The target was a nucleotidyltransferase from Gemmatimonadota, possibly a single domain of it.

Target sequence: MRPPPRGHRPRLKPLGQPRAVVVRTDEHGEPVHVRIPGKPARRVAVVRERWRIDDEWWRQAISREYRSVVLDDGTVITLYHDLADGGWYVQRG

Starting antibody Fv, numbered sequentially along each chain: VH: EVQLVESGGGLVQPGGSLRLSCEASEITISKYGMNWVRQAPGKGLEWVSIILADGQTFYADSVKGRFTISRDNSKNTMYLQMNSLRAEDTAVYYCARESPDLYFDFWGQGTLVTVSS VL: QSVLTQPPSVSAAPGQKVTISCSGSSSNIGDNDVSWYQQLPGTAPKLLIYDNNKRPSGIPDRFSGSKSGTSATLGITGLQTGDEADYYCGTSDQSEPGLVFGGGTKLTVL

The two are predicted to dock like this:
């Protein structure tokens, strides 16, 4: 998968900053439950899309595995697993 | 067959320290949420701490700042470092594997910690 | 103490049926699946029911679970003296990072 083009901008507002989330994964590393801070834990109903971004920016490598998922309450979120720090994050939209 | 074996329990004075171990076989603990659950004599189950597959850790309020969960993936072993022990920490300590569907599907047989002067 | 309420004890004769209730709230049972654990005297807890009503391999079908609203129920039919144990419900709660447990129910088979 190719990284998105540099310089591509949102139309009106920047994307929200990523928030750390608690993700429980299955034995293959796929997300099963997601807990966004301040919200109930939700089961992942569907993984719609997956993509990976590998890049070097300034002094840091970026290596992220993204998933667009549908939660069991119907909410759609974009998750990524940051392979540099091991954490999971949710990104707006 | 999955086995979880706790060790390191014993008698300790208030203010003392102990380190518990949970050695696992037939599962790779780094792929799962691994938990400590304790049970005071004659009492119910109380969740203590978790280390998640991604390495995040969480603690019950009653033990925050005193207990530290960790793991050594090369030994397939989880630890609970218990400092500043109090009489109310007296319990059998179990390790338990968390299914990603949020239930405990495998339990060890427990190790007894007694905090008494 | 526990955010999940169970009766402290229940009893019945061999061959009979009992139910054990677990009452919670919208922040736990209302939004999350319930699991049940059996603890025989002197032993570690064992998973009995998961995902509200599913049995792991090796658990006989006379053990059943259900959930309605903010409450869950464990049913045991055909009671045997070997069923004498403590039973705990467990679930996720919004306010806690780990699983929360009910206070436990002691089943006596008379």
């Amino acid at each position: 998968m190719r990284p998105p083009p540099r310089g591509h901008r949102p139309r009106l507002k920047p994307l929200g900053q990523p928030r750390a989330v608690v993700v429980r994964t299955d034995e293959h590393g796929e997300p099963v439950h997601v807990r966004i801070p301040g919200k109930p834990a939700r089961r992942v109903a569907v993984v719609r899309e997956r993509w990976r971004i590998d890049d070097e920016w300034w002094r840091q490598a970026i290596s992220r595995e993204y998933r667009s998922v549908v939660l069991d309450d119907g909410t759609v979120i974009t998750l990524y697993h940051d392979l540099a720090d091991g954490g999971w994050y949710v990104q707006r939209g | 067959e999955v086995q979880l074996v706790e060790s390191g329990g014993g008698l300790v004075q208030p203010g003392g320290s102990l380190r518990l171990s949970c050695e696992a076989s037939e599962i790779t603990i780094s792929k799962y949420g691994m938990n400590w659950v304790r049970q005071a004599p004659g009492k119910g189950l109380e969740w203590v701490s978790i280390i998640l597959a991604d390495g995040q850790t969480f603690y019950a309020d009653s033990v925050k700042g005193r207990f530290t969960i960790s793991r050594d993936n090369s030994k397939n072993t989880m630890y609970l470092q218990m400092n500043s022990l109090r009489a109310e920490d007296t319990a059998v300590y179990y390790c338990a594997r968390e299914s990603p569907d949020l239930y405990f599907d495998f339990w060890g047989q427990g190790t007894l910690v007694t905090v008494s002067s | 103490q526990s955010v999940l309420t169970q009766p402290p004890s229940v009893s019945a004769a061999p061959g009979q049926k009992v139910t054990i209730s677990c009452s919670g709230s919208s922040s736990n049972i209302g939004d999350n699946d319930v699991s049940w654990y059996q603890q025989l005297p002197g032993t570690a807890p064992k998973l009995l029911i998961y995902d509200n009503n599913k049995r792991p391999s090796g658990i006989p079908d006379r053990f059943s679970g259900s959930k309605s609203g903010t409450s869950a129920t464990l049913g045991i039919t055909g009671l045997q003296t070997g069923d004498e144990a403590d039973y705990y419900c467990g679930t996720s709660d919004q306010s806690e990072p780990g699983l929360v447990f009910g206070g436990g129910t002691k089943l006596t088979v008379l």

All structures and effects described here were computed, and none was confirmed by experiment.

The first step combined heavy-chain Y32N, Q56V and D101E. Tyr32 had grazed target Glu27, Gln56 had brushed target Val21 and Val22, and Asp101 had packed against target Arg43 in a salt bridge. Computed binding went down sharply. No reliable pose emerged, so the loss could not be assigned to one replacement, and the starting antibody remained the working design.

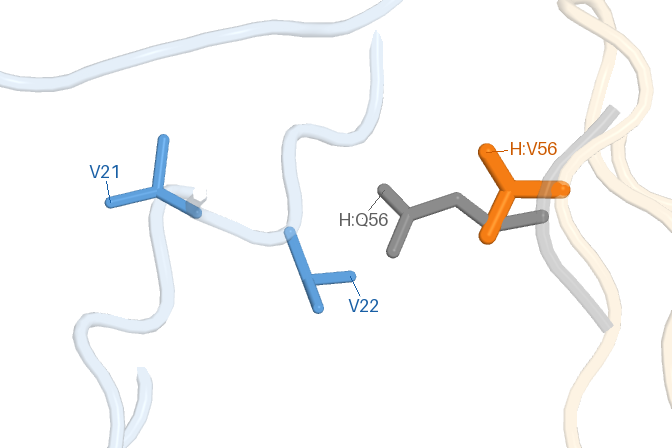
Heavy-chain Q56V is overlaid on the earlier pose near target Val21 and Val22, with the old side chain gray, the new one orange and target residues blue. In every panel, a dashed line is a polar contact in that particular model; a bond that most other predictions lack is treated as absent in the text.

Step 2 made heavy-chain L102Y in CDR-H3, where leucine had rested against target Arg24 and His33. This was expected to hurt badly and was dropped. The complex could not be placed with confidence; the larger ring may have been awkward to accommodate.

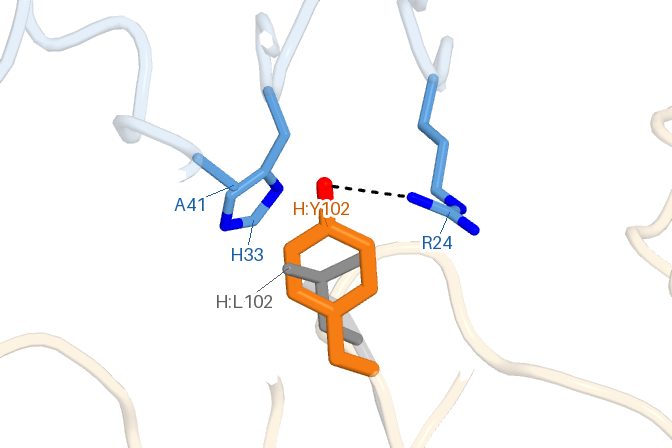
Heavy-chain L102Y is shown with target Arg24, His33 and Ala41.

Step 3 introduced heavy-chain Y32M in CDR-H1, at the tyrosine that just reached target Glu27. Computed binding went up, and the replacement was kept. Methionine packed against target Asp26 and Glu27, while heavy-chain Arg97 gained a salt bridge to Glu27. A flexible, unbranched side chain probably let this acidic loop settle closer than the rigid ring had.

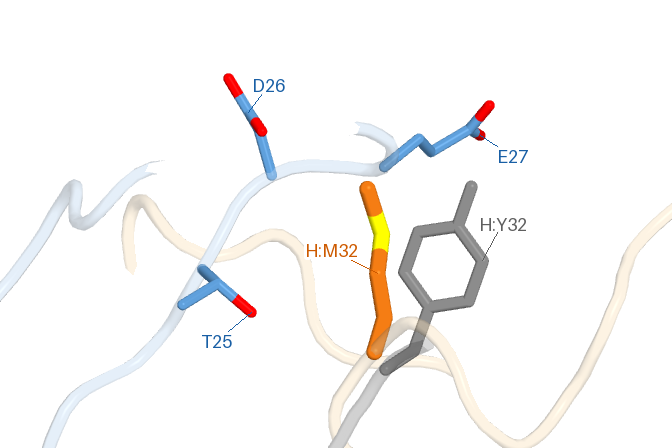
Heavy-chain Y32M is shown with target Thr25, Asp26 and Glu27.

In step 4, light-chain P97D replaced a CDR-L3 proline that had a backbone hydrogen bond to target Arg24. The variant was superior by the score and became the working design. Aspartate preserved that bond and added a salt bridge to target Arg35, which suggested that the arginine had lacked a well-placed countercharge.

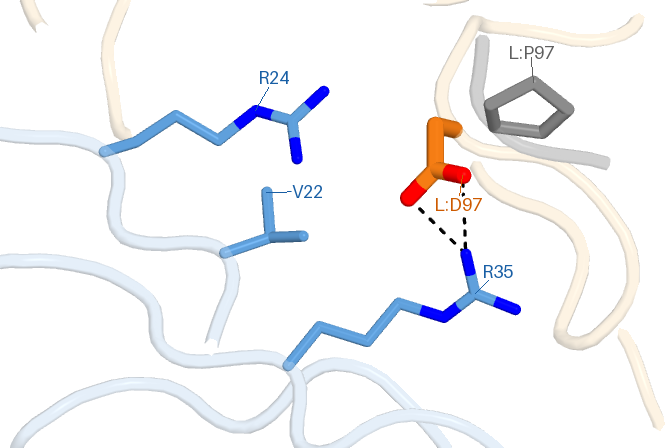
Light-chain P97D is shown with target Val22, Arg24 and Arg35.

Step 5 joined heavy-chain D54S with light-chain Q94S and S95F. Asp54 had lain against target Trp88. Gln94 had a backbone hydrogen bond to target Arg35 and packed on target Pro40, while Ser95 only skimmed Arg35. The combination was expected to help, and all three were carried forward.

Heavy-chain Ser54 made only faint contact with target Asp85, Gly86 and Trp88. Light-chain Ser94 stayed against Pro40 and formed a backbone-to-backbone hydrogen bond with target Ala41, and Phe95 packed on target Lys39 and Pro40. Elsewhere, heavy-chain Glu98 gained packing on target Arg24, and light-chain Asp51 lost its salt bridge to target Arg43. An aromatic ring against proline and the lysine's aliphatic stem may have contributed, as may removing a negative charge near Asp85, but neither was isolated.

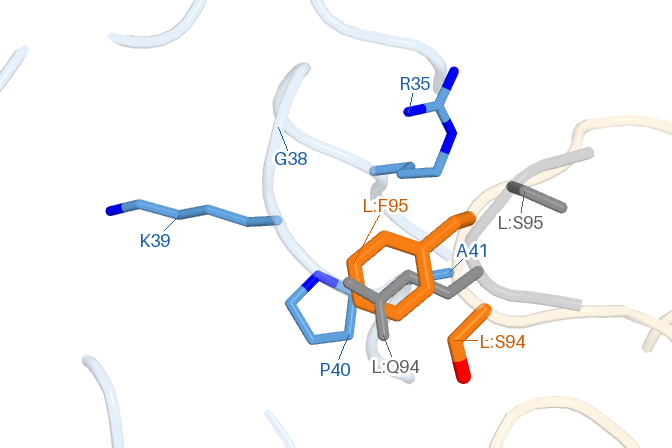
Light-chain Q94S and S95F are shown with target Arg35, Gly38, Lys39, Pro40 and Ala41.

Step 6 tested heavy-chain Q56I and D101F with light-chain S94L. Gln56 had lightly touched target Val21 through Val23, Asp101 had paired with target Arg43, and Ser94 had engaged target Pro40 and Ala41. Computed binding fell steeply, and the set was discarded. No dependable pose was found. Phenylalanine could not have kept the salt bridge, though that was only one possible cause.

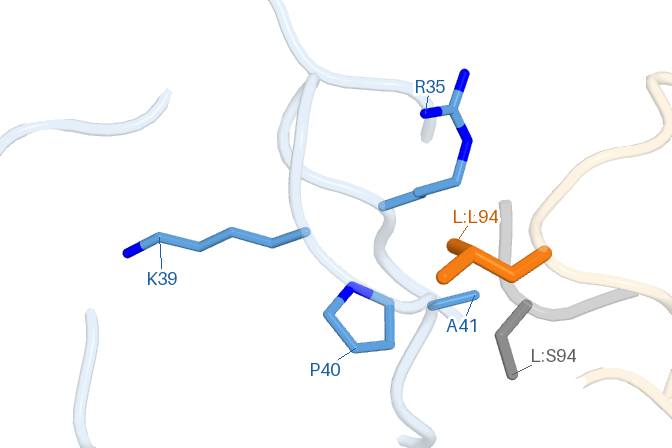
Light-chain S94L is overlaid on the earlier pose near target Arg35, Lys39, Pro40 and Ala41.

Step 7 comprised heavy-chain I29L and L102Y and light-chain N32L. Of the old residues, only Leu102 had steady contacts, with target Arg24 and His33. Computed binding was essentially unchanged, so the working design stood. Tyr102 packed on the same pair, Leu29 stayed clear of the target, and light-chain Leu32 brushed His33. Heavy-chain Lys31 gained a backbone hydrogen bond to target Thr25 and heavy-chain Gln56 packed on target Val22, but light-chain Asp33 lost its salt bridge to target Arg43. These shifts may have cancelled out.

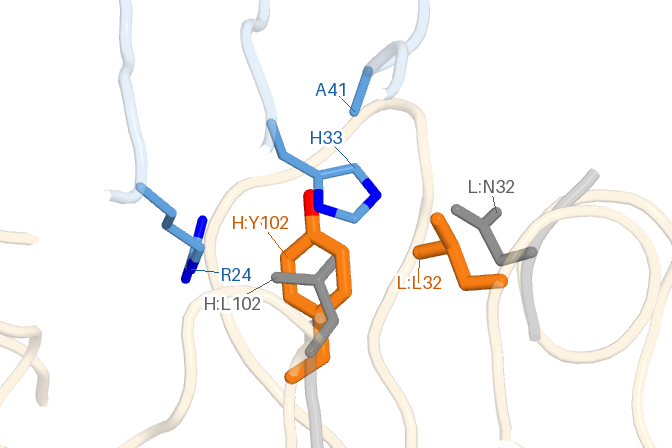
Heavy-chain L102Y and light-chain N32L are shown with target Arg24, His33 and Ala41.

Heavy-chain M32L and L102K accompanied light-chain D97H in step 8. Met32 had packed on target Glu27, Leu102 on target Arg24 and His33, and Asp97 had bonded to target Arg24 and Arg35. The result was far inferior by the score and was set aside, with no credible pose. Adding a lysine and removing an acid beside target arginines plausibly spoiled the charge match, although the individual effects were unresolved.

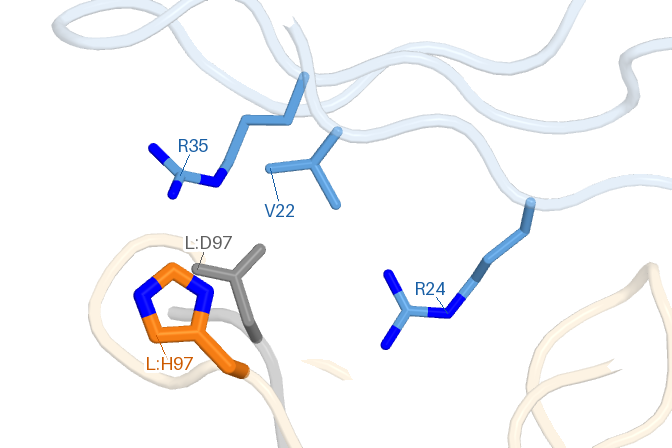
Light-chain D97H is overlaid on the earlier pose near target Val22, Arg24 and Arg35.

Step 9 applied heavy-chain L102Y alone to the working design, whose leucine still contacted target Arg24 and His33. Computed binding went down, and leucine was retained. Tyrosine packed on both residues and even added a hydrogen bond to Arg24, so the contacts did not explain the decline. Together with steps 2 and 7, this suggested that the cost of the ring depended on the surrounding residues.

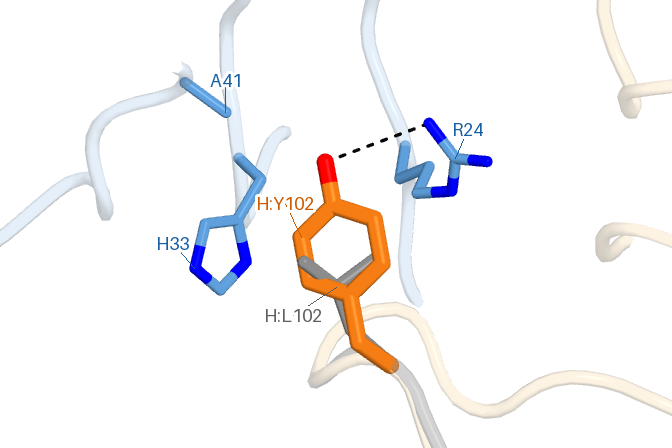
Heavy-chain L102Y is shown beside target Arg24, His33 and Ala41.

In step 10, heavy-chain P100Q altered a CDR-H3 proline that had nestled against target Arg24, Thr25, Asp26 and Val32, with a backbone hydrogen bond to target His33. The replacement was expected to hurt greatly and was not adopted. Glutamine kept only the packing on Asp26. Proline's compact ring probably both filled this site and held the backbone in position for the hydrogen bond.

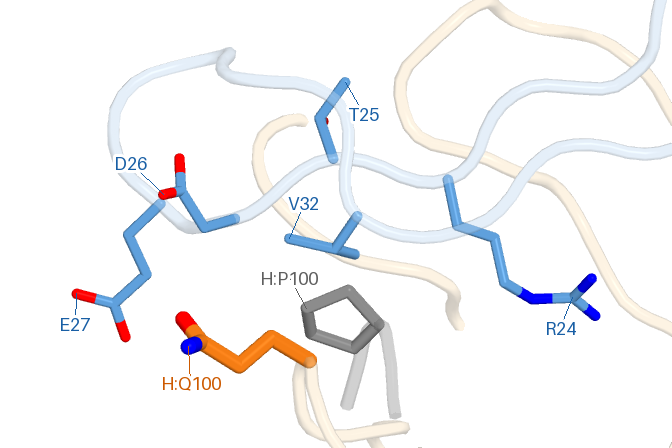
Heavy-chain P100Q is shown with target Arg24, Thr25, Asp26, Glu27 and Val32.

Step 11 brought together heavy-chain K31S and R97K and light-chain S94L. Lys31 had skirted target Thr25 through Glu27, Arg97 had formed a salt bridge with Glu27, and Ser94 had met target Pro40 and Ala41. Computed binding dropped markedly, and none was kept. Lysine preserved the charge at heavy-chain position 97 but might have lacked arginine's reach; without a trustworthy pose, this remained conjecture.

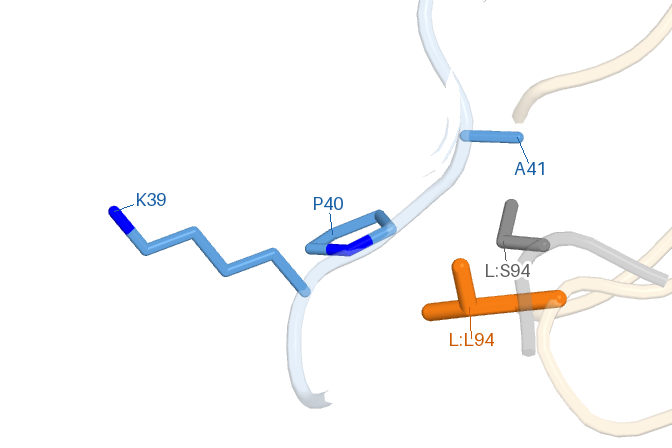
Light-chain S94L is overlaid on the earlier pose near target Lys39, Pro40 and Ala41.

Step 12 made heavy-chain Q56A in CDR-H2, where glutamine had only glancing contact with target Val21, Val22 and Val23. By the score, the variant was greatly inferior, and glutamine stayed. No convincing pose was obtained. Such light contacts did not account for the loss, but the result raised the possibility that replacing Gln56 had also contributed in steps 1 and 6.

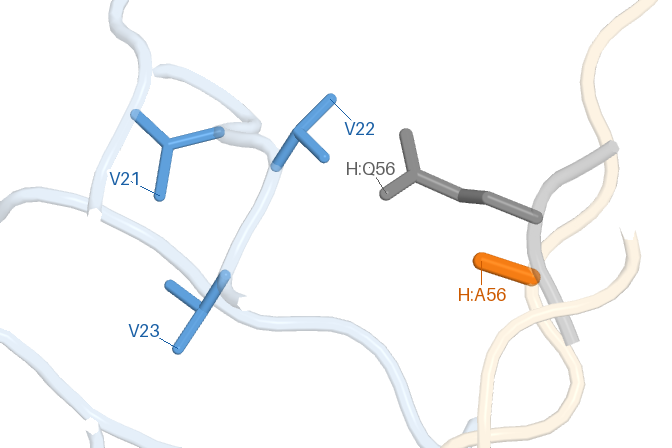
Heavy-chain Q56A is overlaid on the earlier pose near target Val21, Val22 and Val23.

Light-chain F95Y, in step 13, added a hydroxyl to the ring lying against target Lys39 and Pro40. It was expected to make little difference, and the working design kept phenylalanine. Tyrosine made the same contacts, implying that the shared ring did the packing.

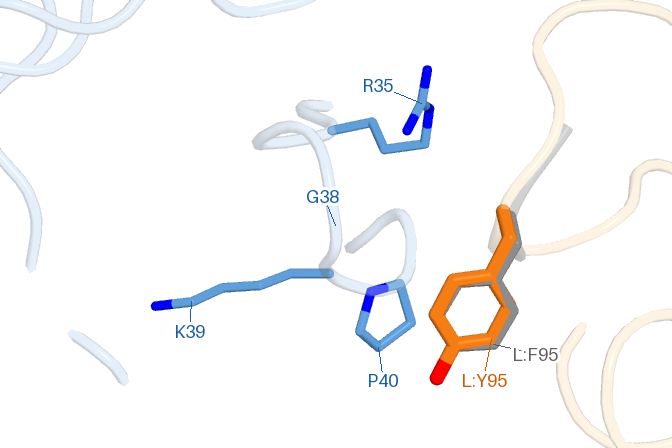
Light-chain F95Y is shown with target Arg35, Gly38, Lys39 and Pro40.

Step 14 combined heavy-chain Q56P, D101Q and L102F. The old residues had, respectively, brushed target Val21 through Val23, paired with target Arg43, and packed on target Arg24 and His33. Computed binding went down heavily, and the set was rejected. The pose was too uncertain to interpret. Losing the acid, enlarging residue 102 or replacing Gln56 could each have been responsible.

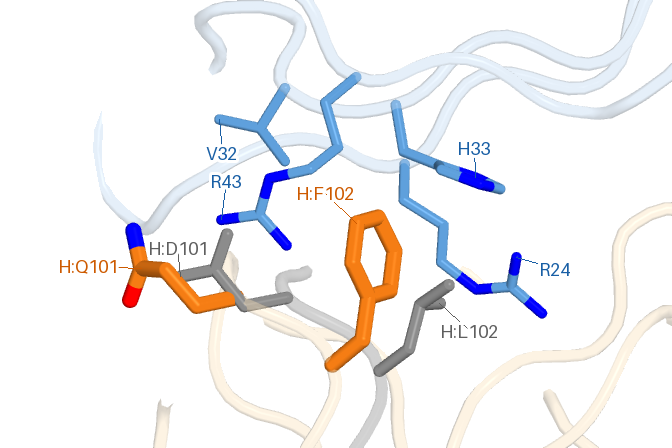
Heavy-chain L102F and D101Q are shown with target Arg24, Val32, His33 and Arg43.

Step 15 tested light-chain S94L alone, at the serine that packed on target Pro40 and shared a backbone hydrogen bond with target Ala41. This was expected to hurt, and serine was kept. Leucine packed on target Lys39 and Pro40, but the hydrogen bond disappeared and light-chain Phe95 lost its packing on Pro40. New contacts from heavy-chain Lys31 to target Glu27, and salt bridges from light-chain Asp31 and Asp51 to target Arg42 and Arg43, did not compensate. The bulkier residue probably disturbed the close fit of the two loops, and may also have weighed on steps 6 and 11.

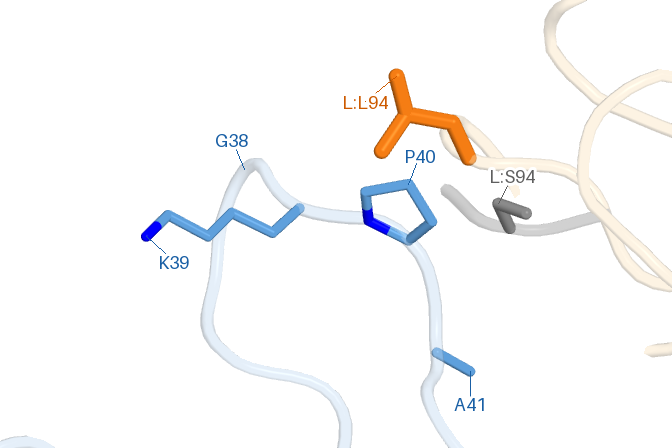
Light-chain S94L is shown with target Gly38, Lys39, Pro40 and Ala41.

The best design was that of step 5, carrying heavy-chain Y32M and D54S and light-chain Q94S, S95F and P97D. It was far superior to the start by the score, and its interface was predicted with moderate confidence.

Final sequence: VH: EVQLVESGGGLVQPGGSLRLSCEASEITISKMGMNWVRQAPGKGLEWVSIILASGQTFYADSVKGRFTISRDNSKNTMYLQMNSLRAEDTAVYYCARESPDLYFDFWGQGTLVTVSS VL: QSVLTQPPSVSAAPGQKVTISCSGSSSNIGDNDVSWYQQLPGTAPKLLIYDNNKRPSGIPDRFSGSKSGTSATLGITGLQTGDEADYYCGTSDSFEDGLVFGGGTKLTVL

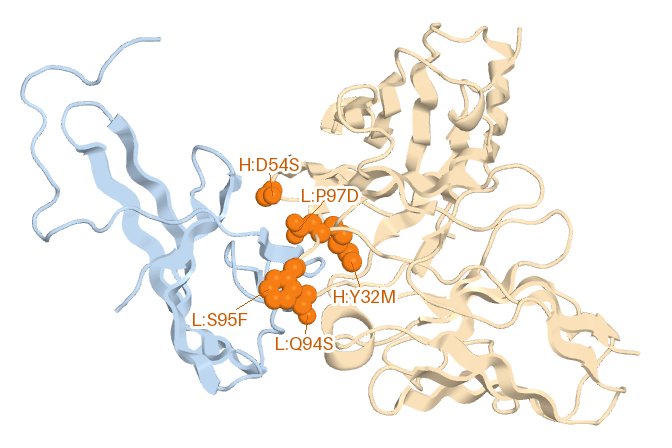
The final complex is shown with the target pale blue, the binder pale orange and the side chains that differ from the start as orange spheres.

Overall, the predictions favored acids facing the target's arginines: heavy-chain Glu98 at Arg24, light-chain Asp97 at Arg35, and heavy-chain Asp101 and light-chain Asp33 at Arg43. Target Glu27 was suited by heavy-chain Arg97, with flexible Met32 alongside. The central packing came from heavy-chain Pro100 and Leu102 around target Arg24, Val32 and His33, supported by the untested heavy-chain Leu52 on Arg24 and Phe58 on target Val22. The target's Lys39 to Ala41 loop was best matched by a small residue at light-chain 94 and an aromatic ring at 95.

The predictions argued against replacing heavy-chain Pro100 or Gln56, or adding bulk at heavy-chain 102 or light-chain 94. Changing heavy-chain Asp101, heavy-chain Arg97 or light-chain Asp97 also accompanied large computed losses, though only in combination with other replacements.